# Replacements in a nanobody against a PTS enzyme IIB

The target is the N,N'-diacetylchitobiose-specific enzyme IIB component of PTS.

Target sequence: MKNIVLCCAAGMSTSMLVQRMQAAAQQKGVEVSIKAVPVAEFKDNLAAADIILLGPQVKYEQAKLQAMADPFGKKVAVIDMMDYGMMKGDAVLDKALKLME

Starting nanobody, numbered sequentially along the chain: QVQLQESGGGLVQPGGSLRLSCAASGSTAIPDLTGWYRQPPGKQREWVATIFDSGLIQYADSVKGRFAISRDNAKNTVYLQMNDLKPEDTAVYYCNAVLGDSLSWGQGTQVTVSS

A model of the two together, with the target as the first chain:
């Protein structure tokens, strides 16, 4: 099972995006755990994650968070703005799965 | 913003040692982390070692037991002691540091391991 952690700006709701990602995973028969947390909780969730996805509103954090994740072999990637805004859960999931290959 | 300067690179024989320095300026604060990376000829940059402000240290498997990272807070400098050097350690070595919201990179120092 692969653990996907989304890190978003404080107060931003990602529940619909996560639900659509979960639905896409079920349709593909892929076993994933998908969890959204505020970016402030990044450190607490790093160990459990197989990949970290950043909401586009916190894109400016990517280089810093990647430097923190490098010692643990984890990738930090930014969700495409259009995929995020249109809540394309299937597209977000597909890109995450490809980056974990 | 922190400015970083690497030094200590050079040409060394296999089995030899070098000590790299990453001197920070522009701030007296200790970075949240300082990391070493390297880019071998024709390859992508790869992570080598990191020291956190807590003192936690992590190494890439390829260098464990041969390299040692350390920090001198009075000099605001992080060191990478490289022992038992091998030809595959040949690379440009870069340091980076995170301080608050900011990530900074040095310009790099060449390490060449050749007989």
């Amino acid at each position: 099972m692969k653990n996907i952690v989304l890190c978003c700006a404080a107060g931003m709701s990602t529940s619909m995006l996560v639900q659509r990602m979960q639905a896409a995973a079920q349709q593909k028969g892929v076993e994933v755990s998908i969890k959204a947390v505020p970016v402030a909780e990044f450190k607490d969730n790093l160990a459990a994650a197989d990949i970290i996805l950043l909401g586009p509103q916190v894109k400016y954090e990517q280089a810093k968070l990647q430097a923190m994740a490098d010692p643990f072999g984890k990738k930090v990637a930014v969700i495409d703005m259009m995929d995020y805004g249109m809540m394309k859960g299937d597209a977000v999931l597909d890109k995450a799965l490809k980056l974990m290959e | 913003q922190v400015q970083l300067q690497e030094s200590g690179g050079g040409l060394v024989q296999p089995g030899g040692s070098l000590r790299l320095s990453c001197a920070a300026s522009g701030s007296t604060a200790i970075p949240d982390l300082t990391g070493w990376y390297r880019q071998p000829p024709g390859k992508q940059r790869e992570w080598v070692a990191t020291i956190f402000d807590s003192g936690l240290i992590q190494y890439a498997d390829s260098v464990k037991g041969r390299f040692a990272i350390s920090r001198d807070n009075a000099k605001n400098t992080v060191y990478l002691q490289m022992n038992d050097l091998k030809p595959e350690d040949t690379a440009v070595y870069y340091c980076n540091a995170v301080l608050g919201d900011s990530l900074s990179w040095g310009q790099g120092t060449q390490v060449t391991v050749s007989s």

Structures and effects alike are computed rather than measured, with each effect coming from a comparison of modelled interfaces.

## Round 1: Gln58 to Met, Val98 to Ile

What does more nonpolar surface do in CDR2 (position 58) and CDR3 (position 98)?

Prediction: The pair is predicted to improve binding and becomes the parent sequence. Gln58 rests on target Pro71, whereas Met also reaches Phe72. Ile98 keeps valine's contact with target Lys64 and adds Met68. Either could help by covering more of this helical surface.

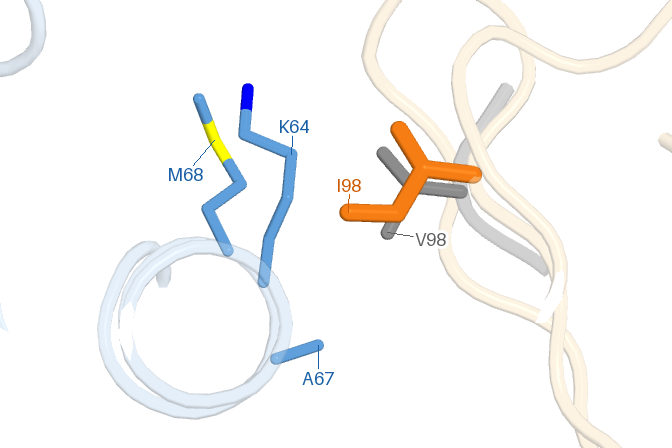
Val98 to Ile beside target Lys64, Ala67 and Met68, with the old side chain gray, the new orange and target residues blue. These views use one predicted model apiece and draw its polar contacts as dashes; only those that persist from model to model count as bonds in the text.

## Round 2: Thr50 to Ser, Phe52 to Tyr, Ile98 to Phe, Gly100 to Ser

How do two conservative CDR2 replacements fare alongside added bulk in CDR3?

Prediction: They bring a large predicted loss and are dropped. In the parent sequence, Thr50 and Phe52 cover target Pro71, Ile98 lies against target Lys64 and Met68, and Gly100 grazes that lysine. The variant cannot be placed reliably, so contacts cannot identify the cause.

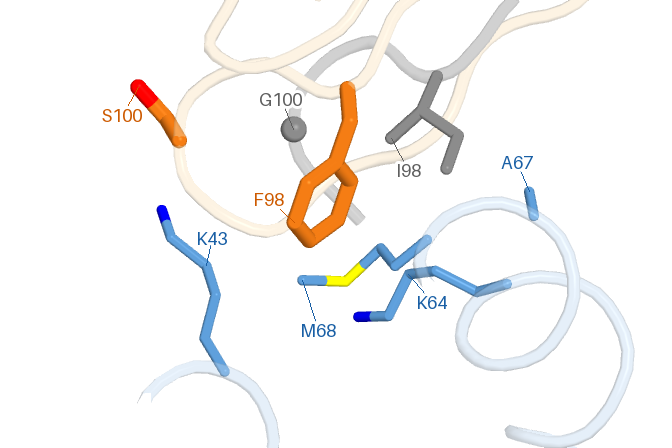
Ile98 to Phe and Gly100 to Ser, with target Lys43, Lys64, Ala67 and Met68.

## Round 3: Thr50 to Ser, Phe52 to Asn, Asp101 to Glu, Leu103 to Val

What if three side chains shrink while an acid in CDR3 lengthens?

Prediction: This variant is predicted to bind far worse, and the parent sequence stays. No dependable pose emerges. The replacements may weaken the packing on target Pro71 and Phe72, Asp101's salt bridge to target Lys64, or Leu103's contact with target Ala63 and Lys64.

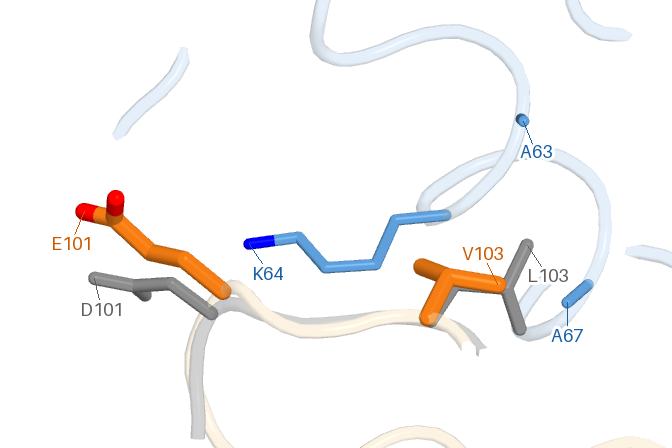
Leu103 to Val and Asp101 to Glu, overlaid on the parent pose by target Ala63, Lys64 and Ala67.

## Round 4: Gly100 to Asp, Asp101 to Phe

What happens when CDR3's acid moves back one position and a ring takes its place?

Prediction: The pair is computed to be strongly unfavorable and is discarded. Phenylalanine cannot form Asp101's salt bridge to target Lys64. The new neighboring acid apparently does not compensate, though the pose is too uncertain to show why.

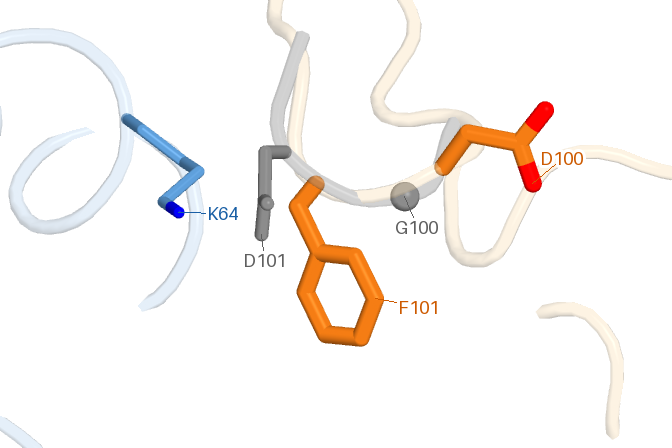
Asp101 to Phe and Gly100 to Asp, with target Lys64.

## Round 5: Ile98 to Thr

How does a smaller, polar branched residue do in CDR3?

Prediction: On its own it is predicted to impair binding severely, so Ile98 stays. Isoleucine lies against target Met68 and Lys64, both of which offer nonpolar carbons. Threonine yields no reliable pose, although the similarly sized starting valine does, suggesting that a hydroxyl suits this spot poorly.

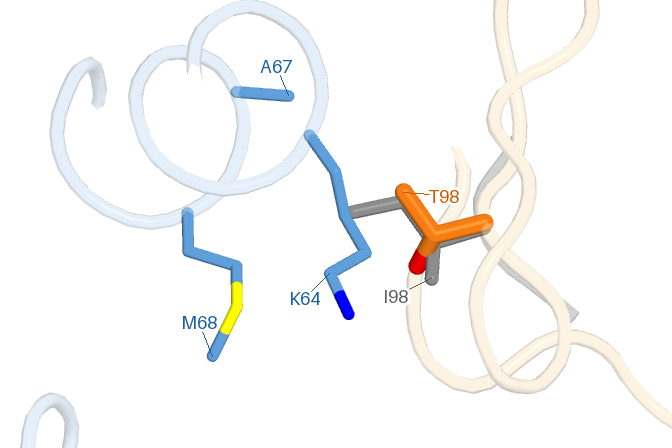
Ile98 to Thr, with target Lys64, Ala67 and Met68.

## Round 6: Thr50 to Gln, Phe52 to Leu, Gly100 to Asn, Leu103 to Thr

What follows from removing a CDR2 ring and adding polar groups to CDR2 and CDR3?

Prediction: A large predicted loss follows, leaving the parent sequence unchanged. Phe52's cover over target Pro71 and Phe72 may suffer, as may Leu103's over target Ala63 and Lys64. With four replacements and no trustworthy pose, none can be singled out.

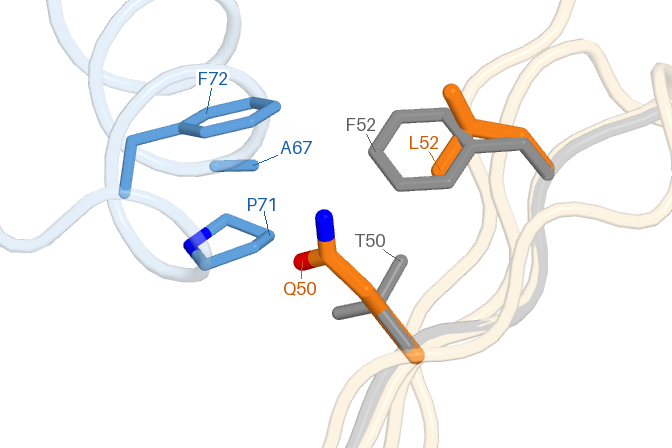
Phe52 to Leu and Thr50 to Gln, overlaid on the parent pose by target Ala67, Pro71 and Phe72.

## Round 7: Met58 to Leu

Does branching matter at this CDR2 position?

Prediction: Leucine is predicted to bind better and is carried forward. Both side chains touch target Pro71 and Phe72, so new partners do not explain it. The less flexible leucine may simply settle onto those rings more readily.

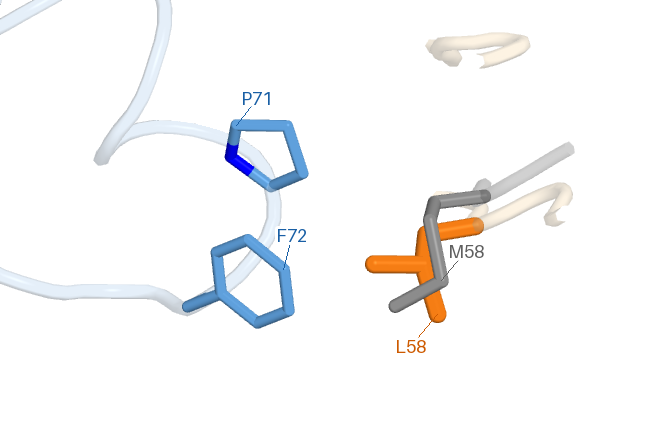
Met58 to Leu, with target Pro71 and Phe72.

## Round 8: Ala29 to Phe, Leu58 to Tyr, Gly100 to Tyr, Ser102 to Asn

What comes of adding an aromatic ring to each CDR, plus an amide in CDR3?

Prediction: The set gives a predicted gain and becomes the parent sequence. Tyr58 keeps leucine's partners, target Pro71 and Phe72, while the other three make no lasting target contact. Binder Asp101 gains a backbone hydrogen bond to target Lys64, perhaps because its new neighbors adjust the loop. No single replacement can take the credit.

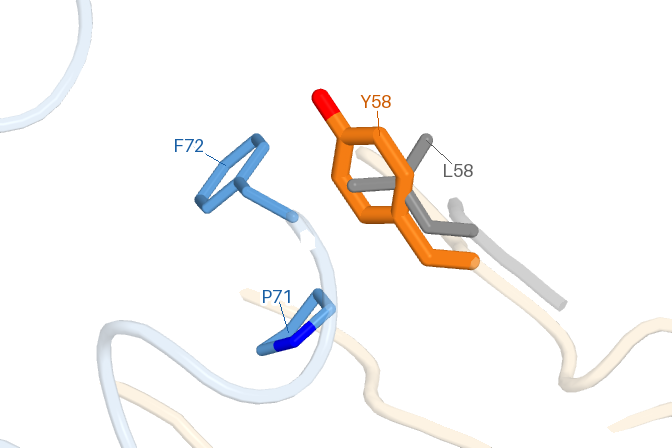
Leu58 to Tyr, with target Pro71 and Phe72.

## Round 9: Tyr58 to Asp

What does a negative charge do at the same CDR2 position?

Prediction: It is computed to be unfavorable, so Tyr58 remains. The nanobody adopts another pose, in which Asp58 forms a salt bridge with target Lys59. A carboxylate is probably a poor partner for tyrosine's nonpolar patch, target Pro71 and Phe72.

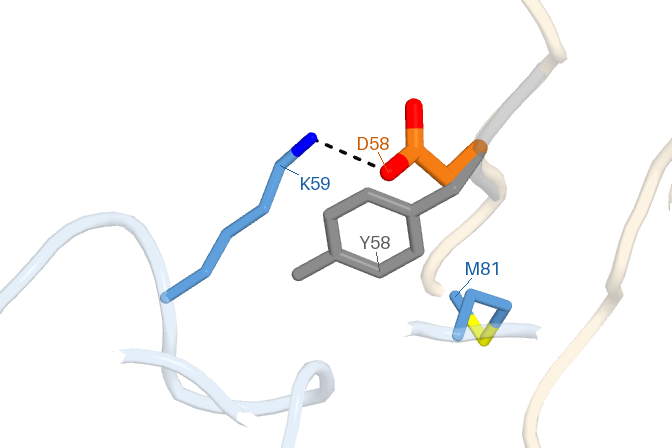
Tyr58 to Asp by target Lys59 and Met81, with the parent overlaid on the new pose.

## Round 10: Phe52 to His, Tyr58 to Val, Asn96 to Asp, Leu103 to Ser

How do smaller or more polar residues fare across CDR2 and CDR3?

Prediction: They are predicted to impair binding greatly and are not kept. The parent's Phe52 and Tyr58 share target Pro71 and Phe72, Asn96 brushes target Ala67, and Leu103 meets target Ala63 and Lys64. Reduced nonpolar packing is a plausible cause, but the variant has no clear placement.

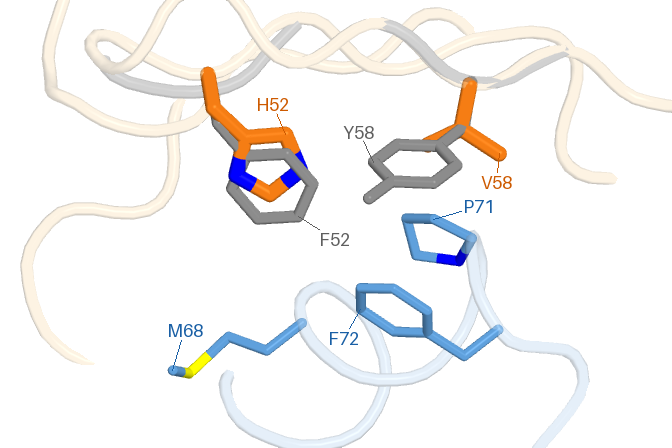
Phe52 to His and Tyr58 to Val, overlaid on the parent pose by target Met68, Pro71 and Phe72.

## Round 11: Phe29 to Val, Ser54 to Asp, Leu56 to Ile, Tyr100 to Gly

What if CDR1 and CDR3 each give up a ring while CDR2 changes twice?

Prediction: The result is a predicted loss, and the parent sequence stands. None of the four old residues touches the target steadily, and Gly100 only skims target Lys64. Yet binder Phe52 loses target Phe72, and Asp101 loses its backbone hydrogen bond to target Lys64, suggesting an indirect effect through loop shape.

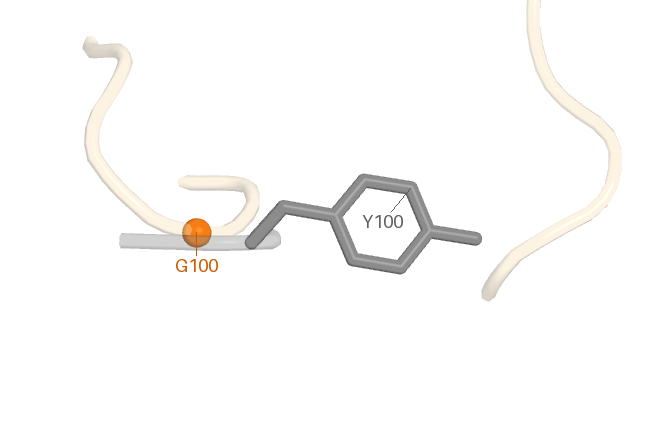
Tyr100 to Gly, with no target residue close enough to draw.

## Round 12: Asp101 to Trp

How does a large aromatic compare with the acid in CDR3?

Prediction: Tryptophan is predicted to bind worse, so Asp101 is retained. Trp101 preserves the backbone hydrogen bond to target Lys64 and lies against Lys64, Leu65 and Met68, but the salt bridge is gone. The charge pair seems worth more than the added packing.

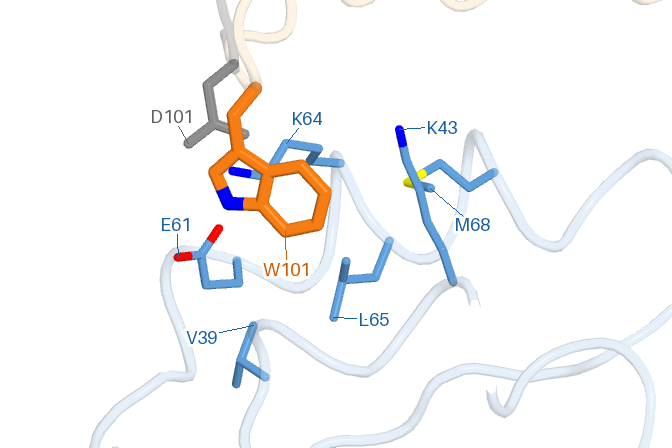
Asp101 to Trp, with target residues including Lys64, Leu65 and Met68.

## Round 13: Tyr58 to Leu, Ile98 to Ala

What happens when leucine returns to CDR2 and a CDR3 side chain shrinks to a methyl?

Prediction: The predicted loss is large, and neither is kept. Leu58 still covers target Pro71 and Phe72, but Ala98 retains only target Lys64, losing Met68. Binder Phe52 leaves target Phe72, and the backbone hydrogen bond to target Lys64 passes from Asp101 to Tyr100. Binder Asp32 gains a salt bridge to that lysine, and Leu33 meets target Ala67. Since leucine serves well in round 7, alanine is the likelier cause.

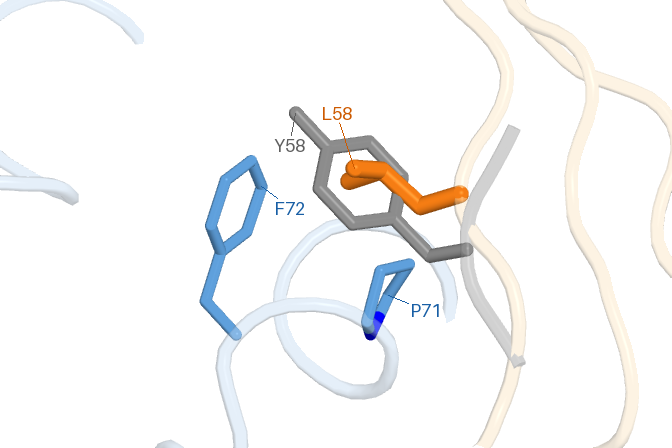
Tyr58 to Leu, with target Pro71 and Phe72.

## Round 14: Leu103 to Met

Does branching matter near the end of CDR3?

Prediction: Methionine is computed to be unfavorable, and Leu103 stays. Both contact target Ala63 and Lys64, so the partners leave the difference unexplained. Ordering the more flexible methionine may cost more.

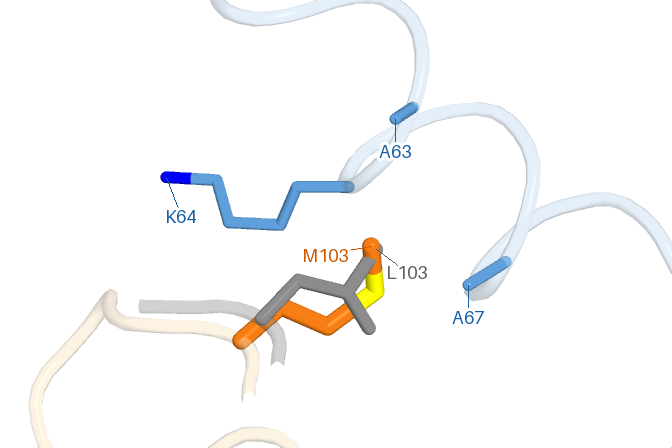
Leu103 to Met, with target Ala63, Lys64 and Ala67.

## Round 15: Ser54 to Asp

What does this CDR2 replacement do alone?

Prediction: Predicted binding is essentially unchanged, and the parent sequence keeps serine. Neither residue has a steady target partner. The loss in round 11 therefore probably involves the other replacements.

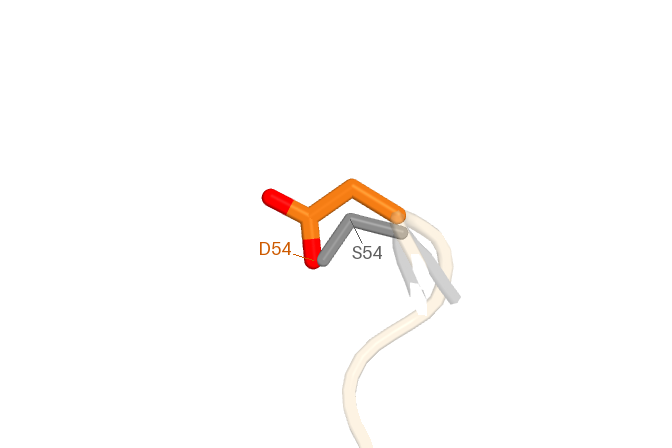
Ser54 to Asp, with no target residue near enough to show.

## Round 16: Leu33 to Ile, Tyr58 to Phe

What comes of moving a branch in CDR1 and removing a hydroxyl in CDR2?

Prediction: This variant is predicted to bind much worse and is set aside. Phe58 keeps target Pro71 and Phe72, but Ile33 hardly reaches target Met68, on which leucine rests. That points toward position 33, although a role for the missing hydroxyl cannot be excluded.

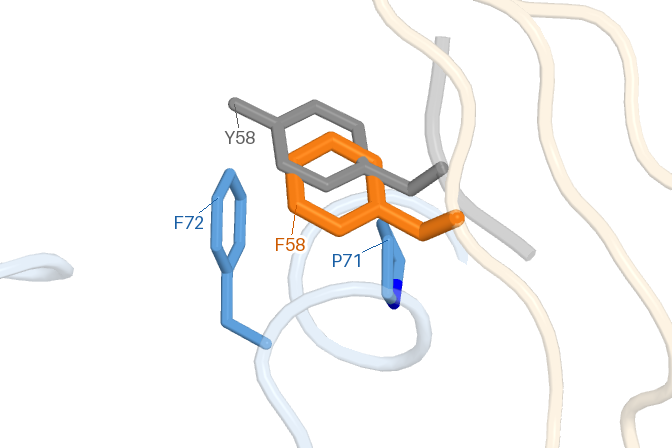
Tyr58 to Phe, with target Pro71 and Phe72.

## Round 17: Phe29 to Val, Leu33 to Glu

How does CDR1 respond to a smaller side chain and a new charge?

Prediction: The pair is computed to be highly unfavorable and is not adopted. Position 29 still lacks a steady contact, while residue 33 leaves target Met68 for Tyr84 in a different pose. A charge probably fits poorly against the nonpolar methionine.

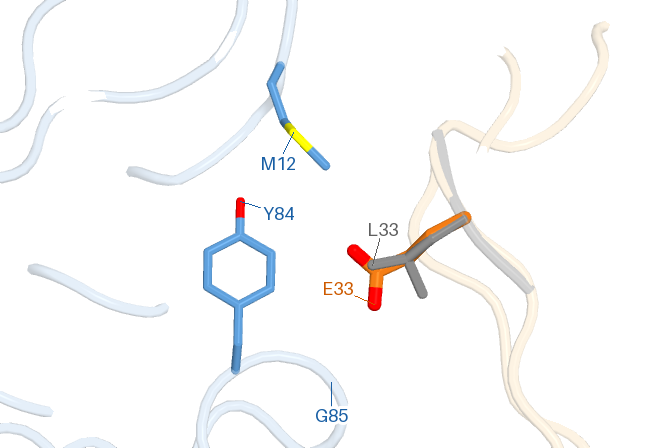
Leu33 to Glu by target Met12, Tyr84 and Gly85, with the parent overlaid on the new pose.

## What this target wants from a binder

The best design is the one from round 8: QVQLQESGGGLVQPGGSLRLSCAASGSTFIPDLTGWYRQPPGKQREWVATIFDSGLIYYADSVKGRFAISRDNAKNTVYLQMNDLKPEDTAVYYCNAILYDNLSWGQGTQVTVSS

It carries Ala29 to Phe, Gln58 to Tyr, Val98 to Ile, Gly100 to Tyr and Ser102 to Asn. It is predicted to bind far better than the start, with moderate confidence in the modelled interface.

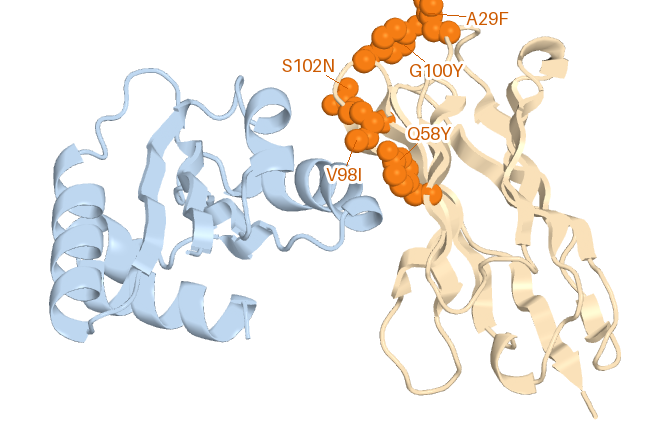
The whole complex, with the target pale blue, the binder pale orange and side chains that differ from the start as orange spheres.

The predictions favor nonpolar cover over target Pro71 and Phe72, supplied by binder Phe52 and a tyrosine or leucine at 58, with Thr50 also on the proline. Framework Tyr37 hydrogen-bonds to target Asp70, and framework Trp47 lies on target Asp70 and Pro71, though neither framework residue is varied.

Around target Met68 and Ala63, they favor particular branched, nonpolar shapes: binder Leu33 and Ile98 on the methionine, and Leu103 on the alanine. Target Lys64 is best served by Asp101, with both a salt bridge and a backbone hydrogen bond.

They disfavor threonine at binder position 98, an acid at 58, an aromatic at 101 and methionine at 103. Combined replacements also caution against alanine at 98, altering Leu33 or Phe52, and assuming that loop residues without target contacts are free to change.